Editing a nanobody against a Tll0287-like protein

The target is a Tll0287-like domain-containing protein from Schleiferiaceae, and the sequence here may be just one domain of it.

Target sequence: MKKYAVFLVLLSFILFYKCGQNASDASEETQSQFTGQARIDAQKIVSVAQSALLAELQKGLEGGDPAKAVTYCNERAYPVTDSLSKHFGVMIRRVALKYRNPANKPDSIETAVLQHMAELSAKGQIPPAQTIDLFDGYIRHFEPIIMKPLCLNCHGVRERGDIAPATMDEIRKRYPDDRAYDFNLNELRGAWVVYMAANSAPDQKNK

The starting binder is a 113-residue nanobody: QVQLQESGGGLVQAGGSLRLSCAASGNIFSLYNMGWYRQAPGKEREFVAAITRDGSTYYADSVKGRFTISRDNAKNTVYLQMNSLKPEDTAVYYCASGPNGYWGQGTQVTVSS

The site on the target includes helical residues E28 and Q31, a helical stretch from S108 to E119, strand residues Q130 and I132, the D133 to D136 loop and the C-terminal tail. Numbering runs sequentially along each chain and follows no antibody scheme. All structures and binding outcomes here are computed, not measured.

Each candidate edits the incumbent, the best binder so far.

1. Q: Binder N100, in CDR3, grazes target Q31 and D133. Could you say whether N100->R is favourable for binding? A: Neutral, by prediction, so the incumbent stays. The arginine only brushes target D133, N199 and P202, and probably gains little because it forms no salt bridge.

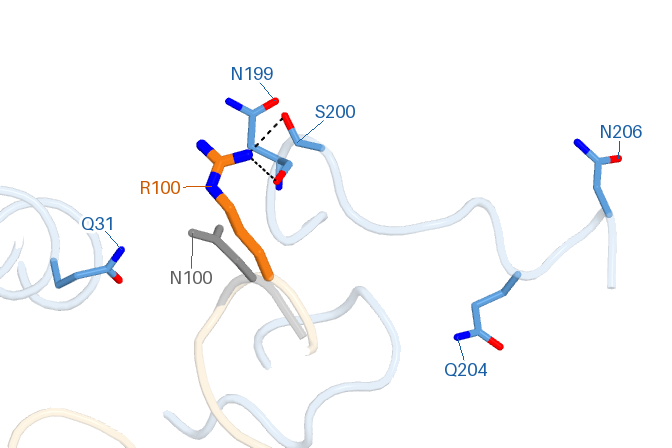
N100->R, with the old side chain gray, the new one orange, and target residues including Q31, N199 and S200 in blue. Only one of the repeated predictions is pictured each time, with dashes for its possible hydrogen bonds; the description keeps to bonds found in a majority of the models.

2. Q: Binder Y58, in CDR2, lies against target A112, V113 and H116 and hydrogen-bonds to Q130. In CDR3, A96 rests on target F135 and G101 skims it. Suppose we swap in Y58->W + A96->T + G101->E: is that an upgrade? A: No, a large predicted downgrade. No reliable binding pose emerges. All three residues grow, so crowding is plausible, but none can be singled out.

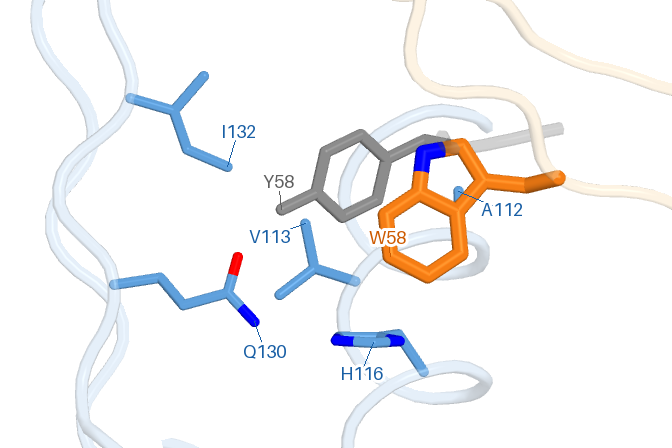
Y58->W beside target A112, V113, H116, Q130 and I132.

3. Q: Binder L31, in CDR1, leans on target E28, and S56, in CDR2, just reaches target H116. Is complex formation favoured by L31->V + S56->G? A: Strongly disfavoured in the model. The binder cannot be placed with confidence. Shortening both residues may withdraw contact from two separate parts of the site.

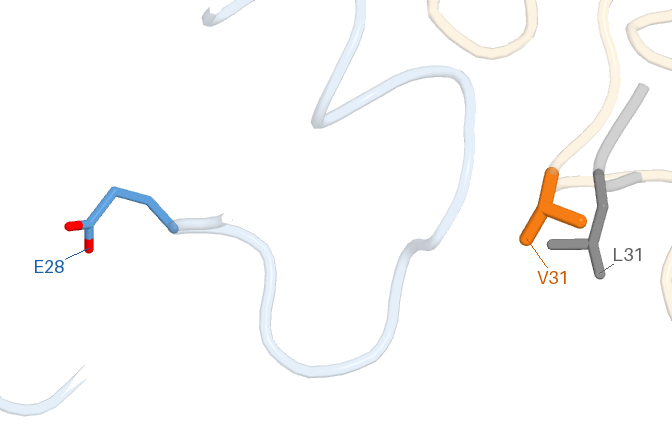
L31->V beside target E28.

4. Q: In CDR1, I28 grazes target S27, Y32 sits against target Q31, and G35 brushes target F135. Is I28->T + Y32->F + G35->R a favourable change? A: No, it is predicted to be very unfavourable. The pose becomes uncertain. A long, charged arginine near the nonpolar F135 is one suspect, though it is not tested alone.

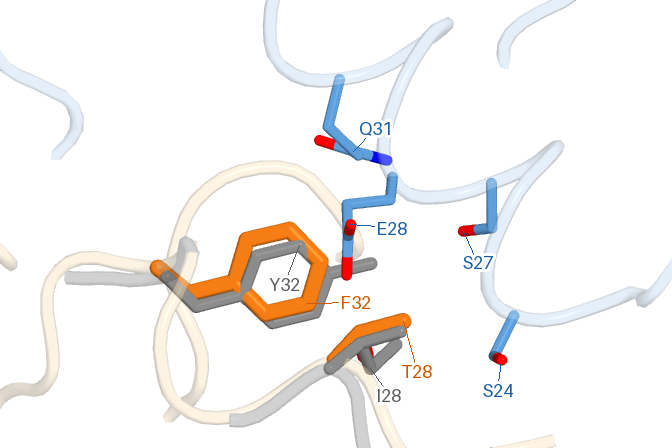
Y32->F and I28->T, laid onto the incumbent's pose near target S24, S27, E28 and Q31.

5. Q: Binder I28 makes only glancing contact with target S27. Would I28->M be an upgrade? A: More of a wash, as modelled, and it is not kept. The flexible methionine settles against target E28, but a nonpolar side chain probably earns little beside a charged one.

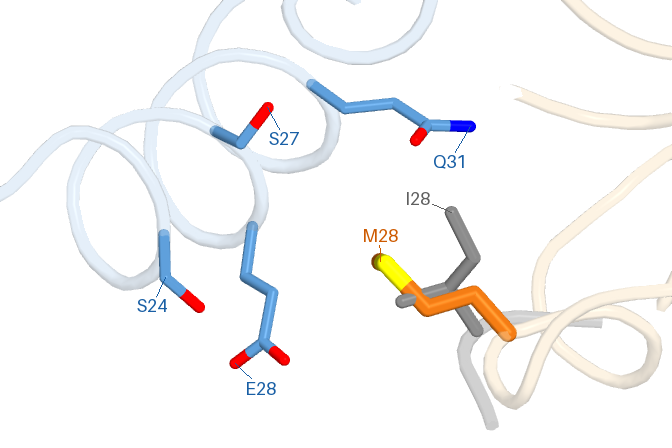
I28->M near target S24, S27, E28 and Q31.

6. Q: Binder S56 lightly touches H116 on the target helix. Is complex formation favoured or disfavoured by S56->I? A: Favoured, by prediction, and this becomes the incumbent. Isoleucine packs against H116, likely offering the ring more nonpolar surface than serine can. Elsewhere, binder N33 gains a hydrogen bond to the target D133 backbone, while binder Y37 loses its packing against target L134.

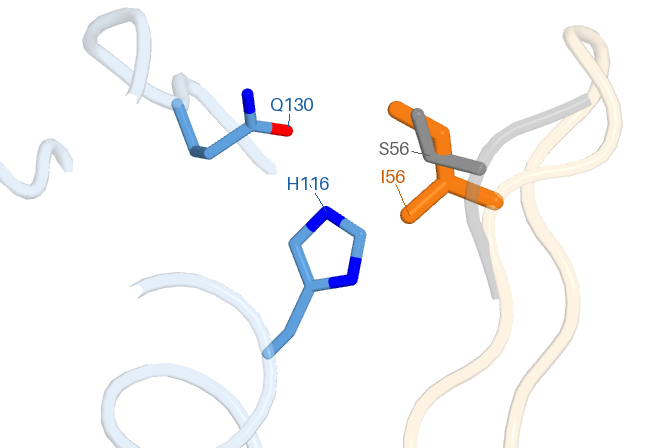
S56->I beside target H116 and Q130.

7. Q: Binder L31 meets target E28, and P99, in CDR3, meets target Q31. Binder Y58 covers target A112, V113, H116 and I132 and hydrogen-bonds to Q130. Could you say whether L31->F + Y58->F + P99->D is favourable? A: No, the computed result is far worse. There is no dependable pose to inspect. Phenylalanine lacks the hydroxyl for the Q130 bond and losing proline may loosen CDR3, but the cause is unresolved.

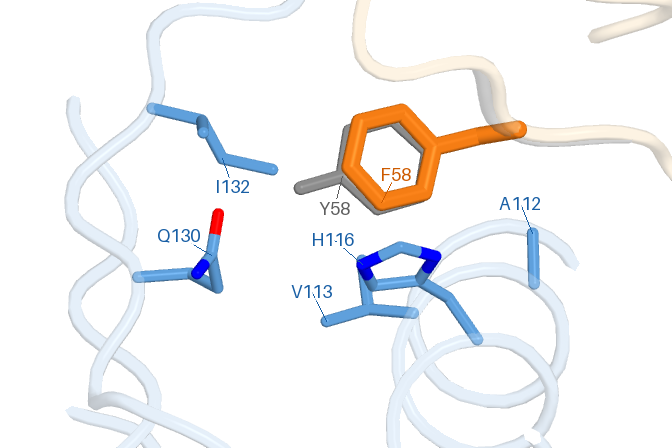
Y58->F, laid onto the incumbent's pose near target A112, V113, H116, Q130 and I132.

8. Q: Binder Y58 spans the target's helix and strand. In CDR3, G98 and G101 skim target F135, with G101 also near target Q204. Suppose we try Y58->I + G98->A + G101->R: an upgrade? A: No, a steep predicted downgrade. The pose shifts, putting I58 against target I109, I132 and L134, and A98 against D133 and F135. R101 forms salt bridges with target D133 and D203, touches F135 and shares a backbone hydrogen bond with Q204. CDR2 gains other contacts too, but binder L31 leaves target E28, and binder N33 loses both D133 and F135. Those losses may outweigh the attractive new contacts.

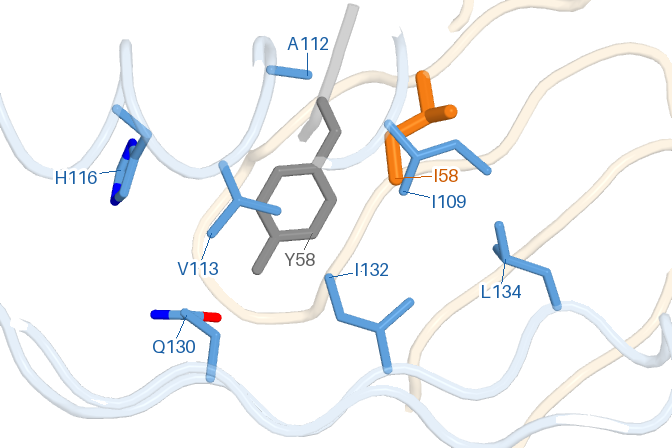
Y58->I among target residues including I109, H116, I132 and L134.

9. Q: Binder G98 sits at the edge of target F135. Does G98->Y favour complex formation? A: It is heavily disfavoured in the prediction. No convincing pose is found. This single edit suggests that a large ring does not fit beside the target loop.

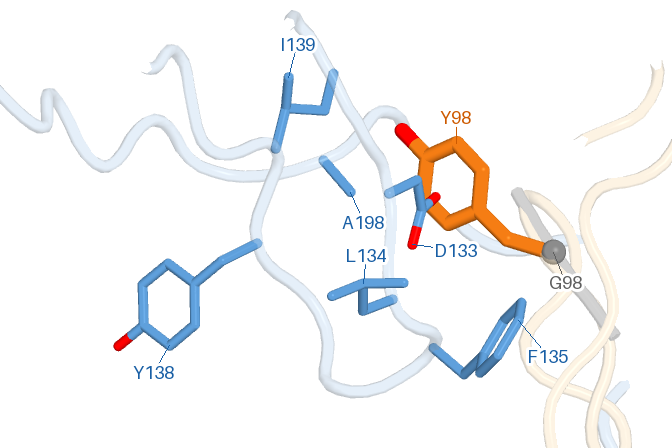
G98->Y, laid onto the incumbent's pose near target D133, L134 and F135.

10. Q: Binder L31 rests on target E28, and binder A96 on target F135. Is L31->W + A96->F favourable for binding? A: No, it is modelled as unfavourable. In a shifted pose, W31 finds no steady partner, while F96 meets target L134 and F135. Binder F47 gains L134, but binder N33 and W103 stop packing against F135. The new ring may be displacing that residue's existing partners.

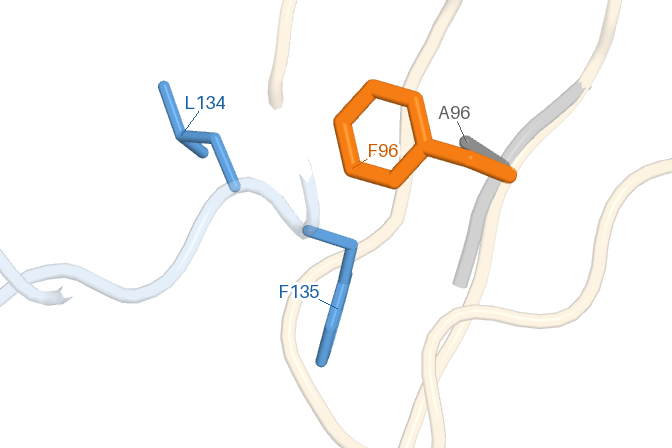
A96->F beside target L134 and F135, with the old binder laid onto the new pose.

11. Q: Binder Y58 holds the target's helix and strand, P99 touches target Q31, and Y102, also in CDR3, lies against target D203 and Q204. Would swapping in Y58->S + P99->T + Y102->M be an upgrade? A: No, a major computed downgrade. The binder's placement is unreliable. Removing two aromatic rings and a proline may cost both packing and loop rigidity.

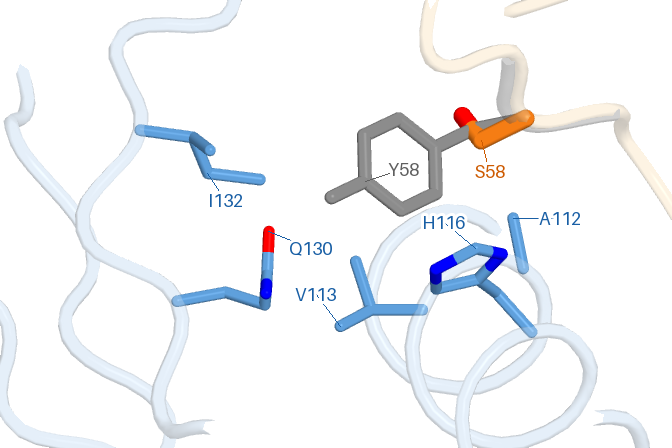
Y58->S, laid onto the incumbent's pose near target A112, V113, H116, Q130 and I132.

12. Q: Binder F29, in CDR1, has no lasting target contact, and binder G98 grazes target F135. Is complex formation favoured by F29->V + G98->S? A: Favoured in the model, and both edits join the incumbent. S98 nestles against target D133 and F135 and hydrogen-bonds to the D133 backbone, and binder A50 now meets F135 too. Serine seems small enough to fit while adding a hydroxyl. V29 still has no steady contact, but an indirect contribution cannot be excluded.

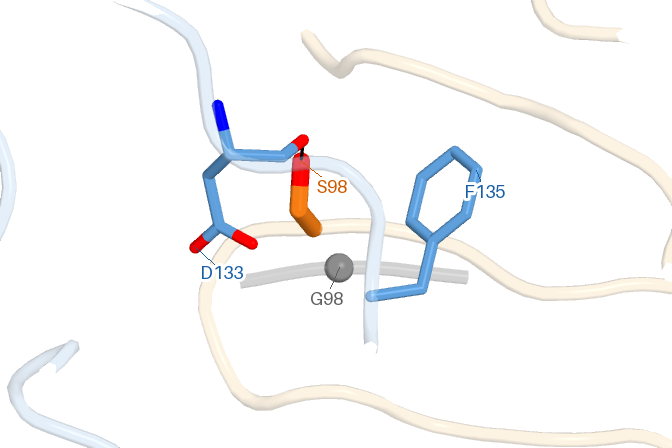
G98->S beside target D133 and F135.

13. Q: Binder G35 brushes target F135, I56 presses on target H116, and Y102 touches and hydrogen-bonds to target Q204. Could you say whether G35->N + I56->L + Y102->T is favourable? A: No, it is expected to be strongly unfavourable. No trustworthy pose remains. Crowding near F135, a changed fit at H116 or lost reach to Q204 could each contribute.

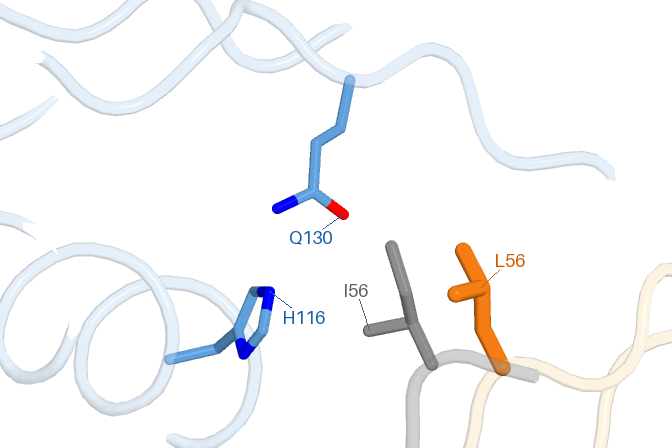
I56->L beside target H116 and Q130.

14. Q: Binder L31 now lacks a steady contact, and binder P99 lies against target Q31. Binder Y58 still covers target A112, V113, H116 and I132 and hydrogen-bonds to Q130. Suppose we swap in L31->R + Y58->L + P99->Y: an upgrade? A: Yes, a predicted upgrade, and all three edits carry forward. The pose shifts. R31 forms a salt bridge with target E28, L58 fits against target A112, V113, H116 and L134, and Y99 only grazes Q31. Binder W103 gains a hydrogen bond to the target F135 backbone and contact with N206, while binder S98 loses its hydrogen bond. Charge pairing and nonpolar fit are plausible reasons, though no edit is isolated.

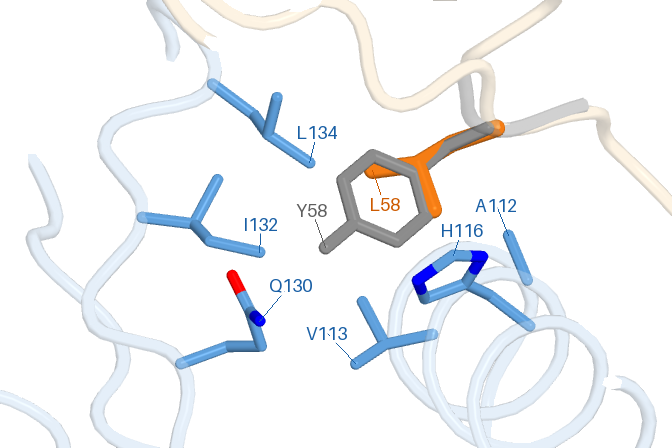
Y58->L among target A112, V113, H116, Q130, I132 and L134.

15. Q: In CDR1, Y32 skims target E28 and Q31, N33 hydrogen-bonds to the target D133 backbone and rests on F135, and M34 grazes F135. Is complex formation favoured by Y32->N + N33->L + M34->V? A: Sharply disfavoured, as computed. N32 has no steady contact, L33 lies against target I132 and F135, and V34 just reaches F135. Binder A50 loses F135, binder L58 loses H116, and binder W103 loses its hydrogen bond to F135. Leucine's side chain cannot replace the asparagine's hydrogen bond, which may contribute to this wider loosening.

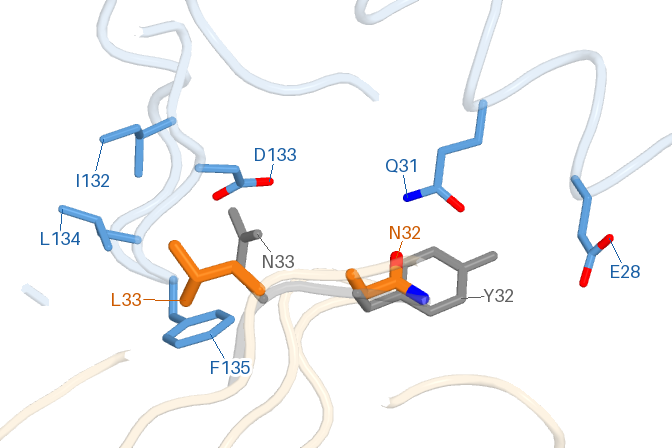
N33->L and Y32->N near target E28, Q31, I132, D133, L134 and F135.

The best design is candidate 14, which carries F29->V + L31->R + S56->I + Y58->L + G98->S + P99->Y. It is predicted to be far better than the start, with a confidently modelled interface.

Final sequence: QVQLQESGGGLVQAGGSLRLSCAASGNIVSRYNMGWYRQAPGKEREFVAAITRDGITLYADSVKGRFTISRDNAKNTVYLQMNSLKPEDTAVYYCASSYNGYWGQGTQVTVSS

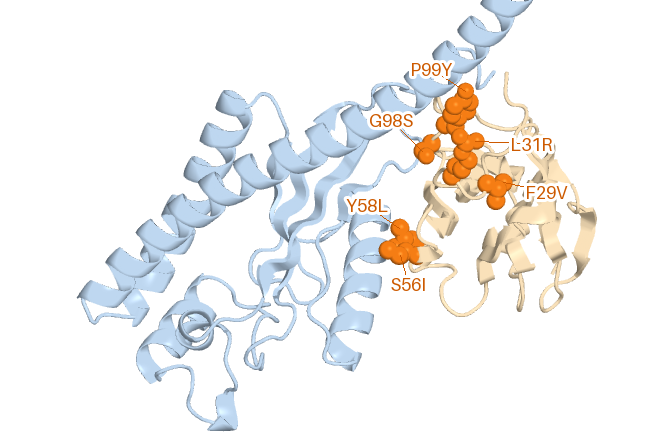
The final complex, with the target pale blue, the binder pale orange and side chains that differ from the start as orange spheres.

What does this target want? The predictions favour a close fit around target F135, built from the binder's small A50, A96 and S98, aromatic Y37 and W103, and polar N33. Binder N33, Y37 and W103 also hydrogen-bond to the backbone of target D133, L134 and F135, respectively.

Along the helix, they favour nonpolar binder side chains: F47 on target I109, L58 across A112, V113 and H116, and I56 on H116, the only gain traced to a single edit. Charged binder residues complete the interface, with R31 paired to target E28, K64 paired to target E119, and both D61 and K64 hydrogen-bonded to target Q115.

The clearest thing to avoid is a large ring at binder position 98. Candidates that enlarge binder G35, A96 or G101, or replace N33, also fare worse, though always alongside other edits. Overall, the predictions favour adding contacts while leaving the partners of target F135 in place.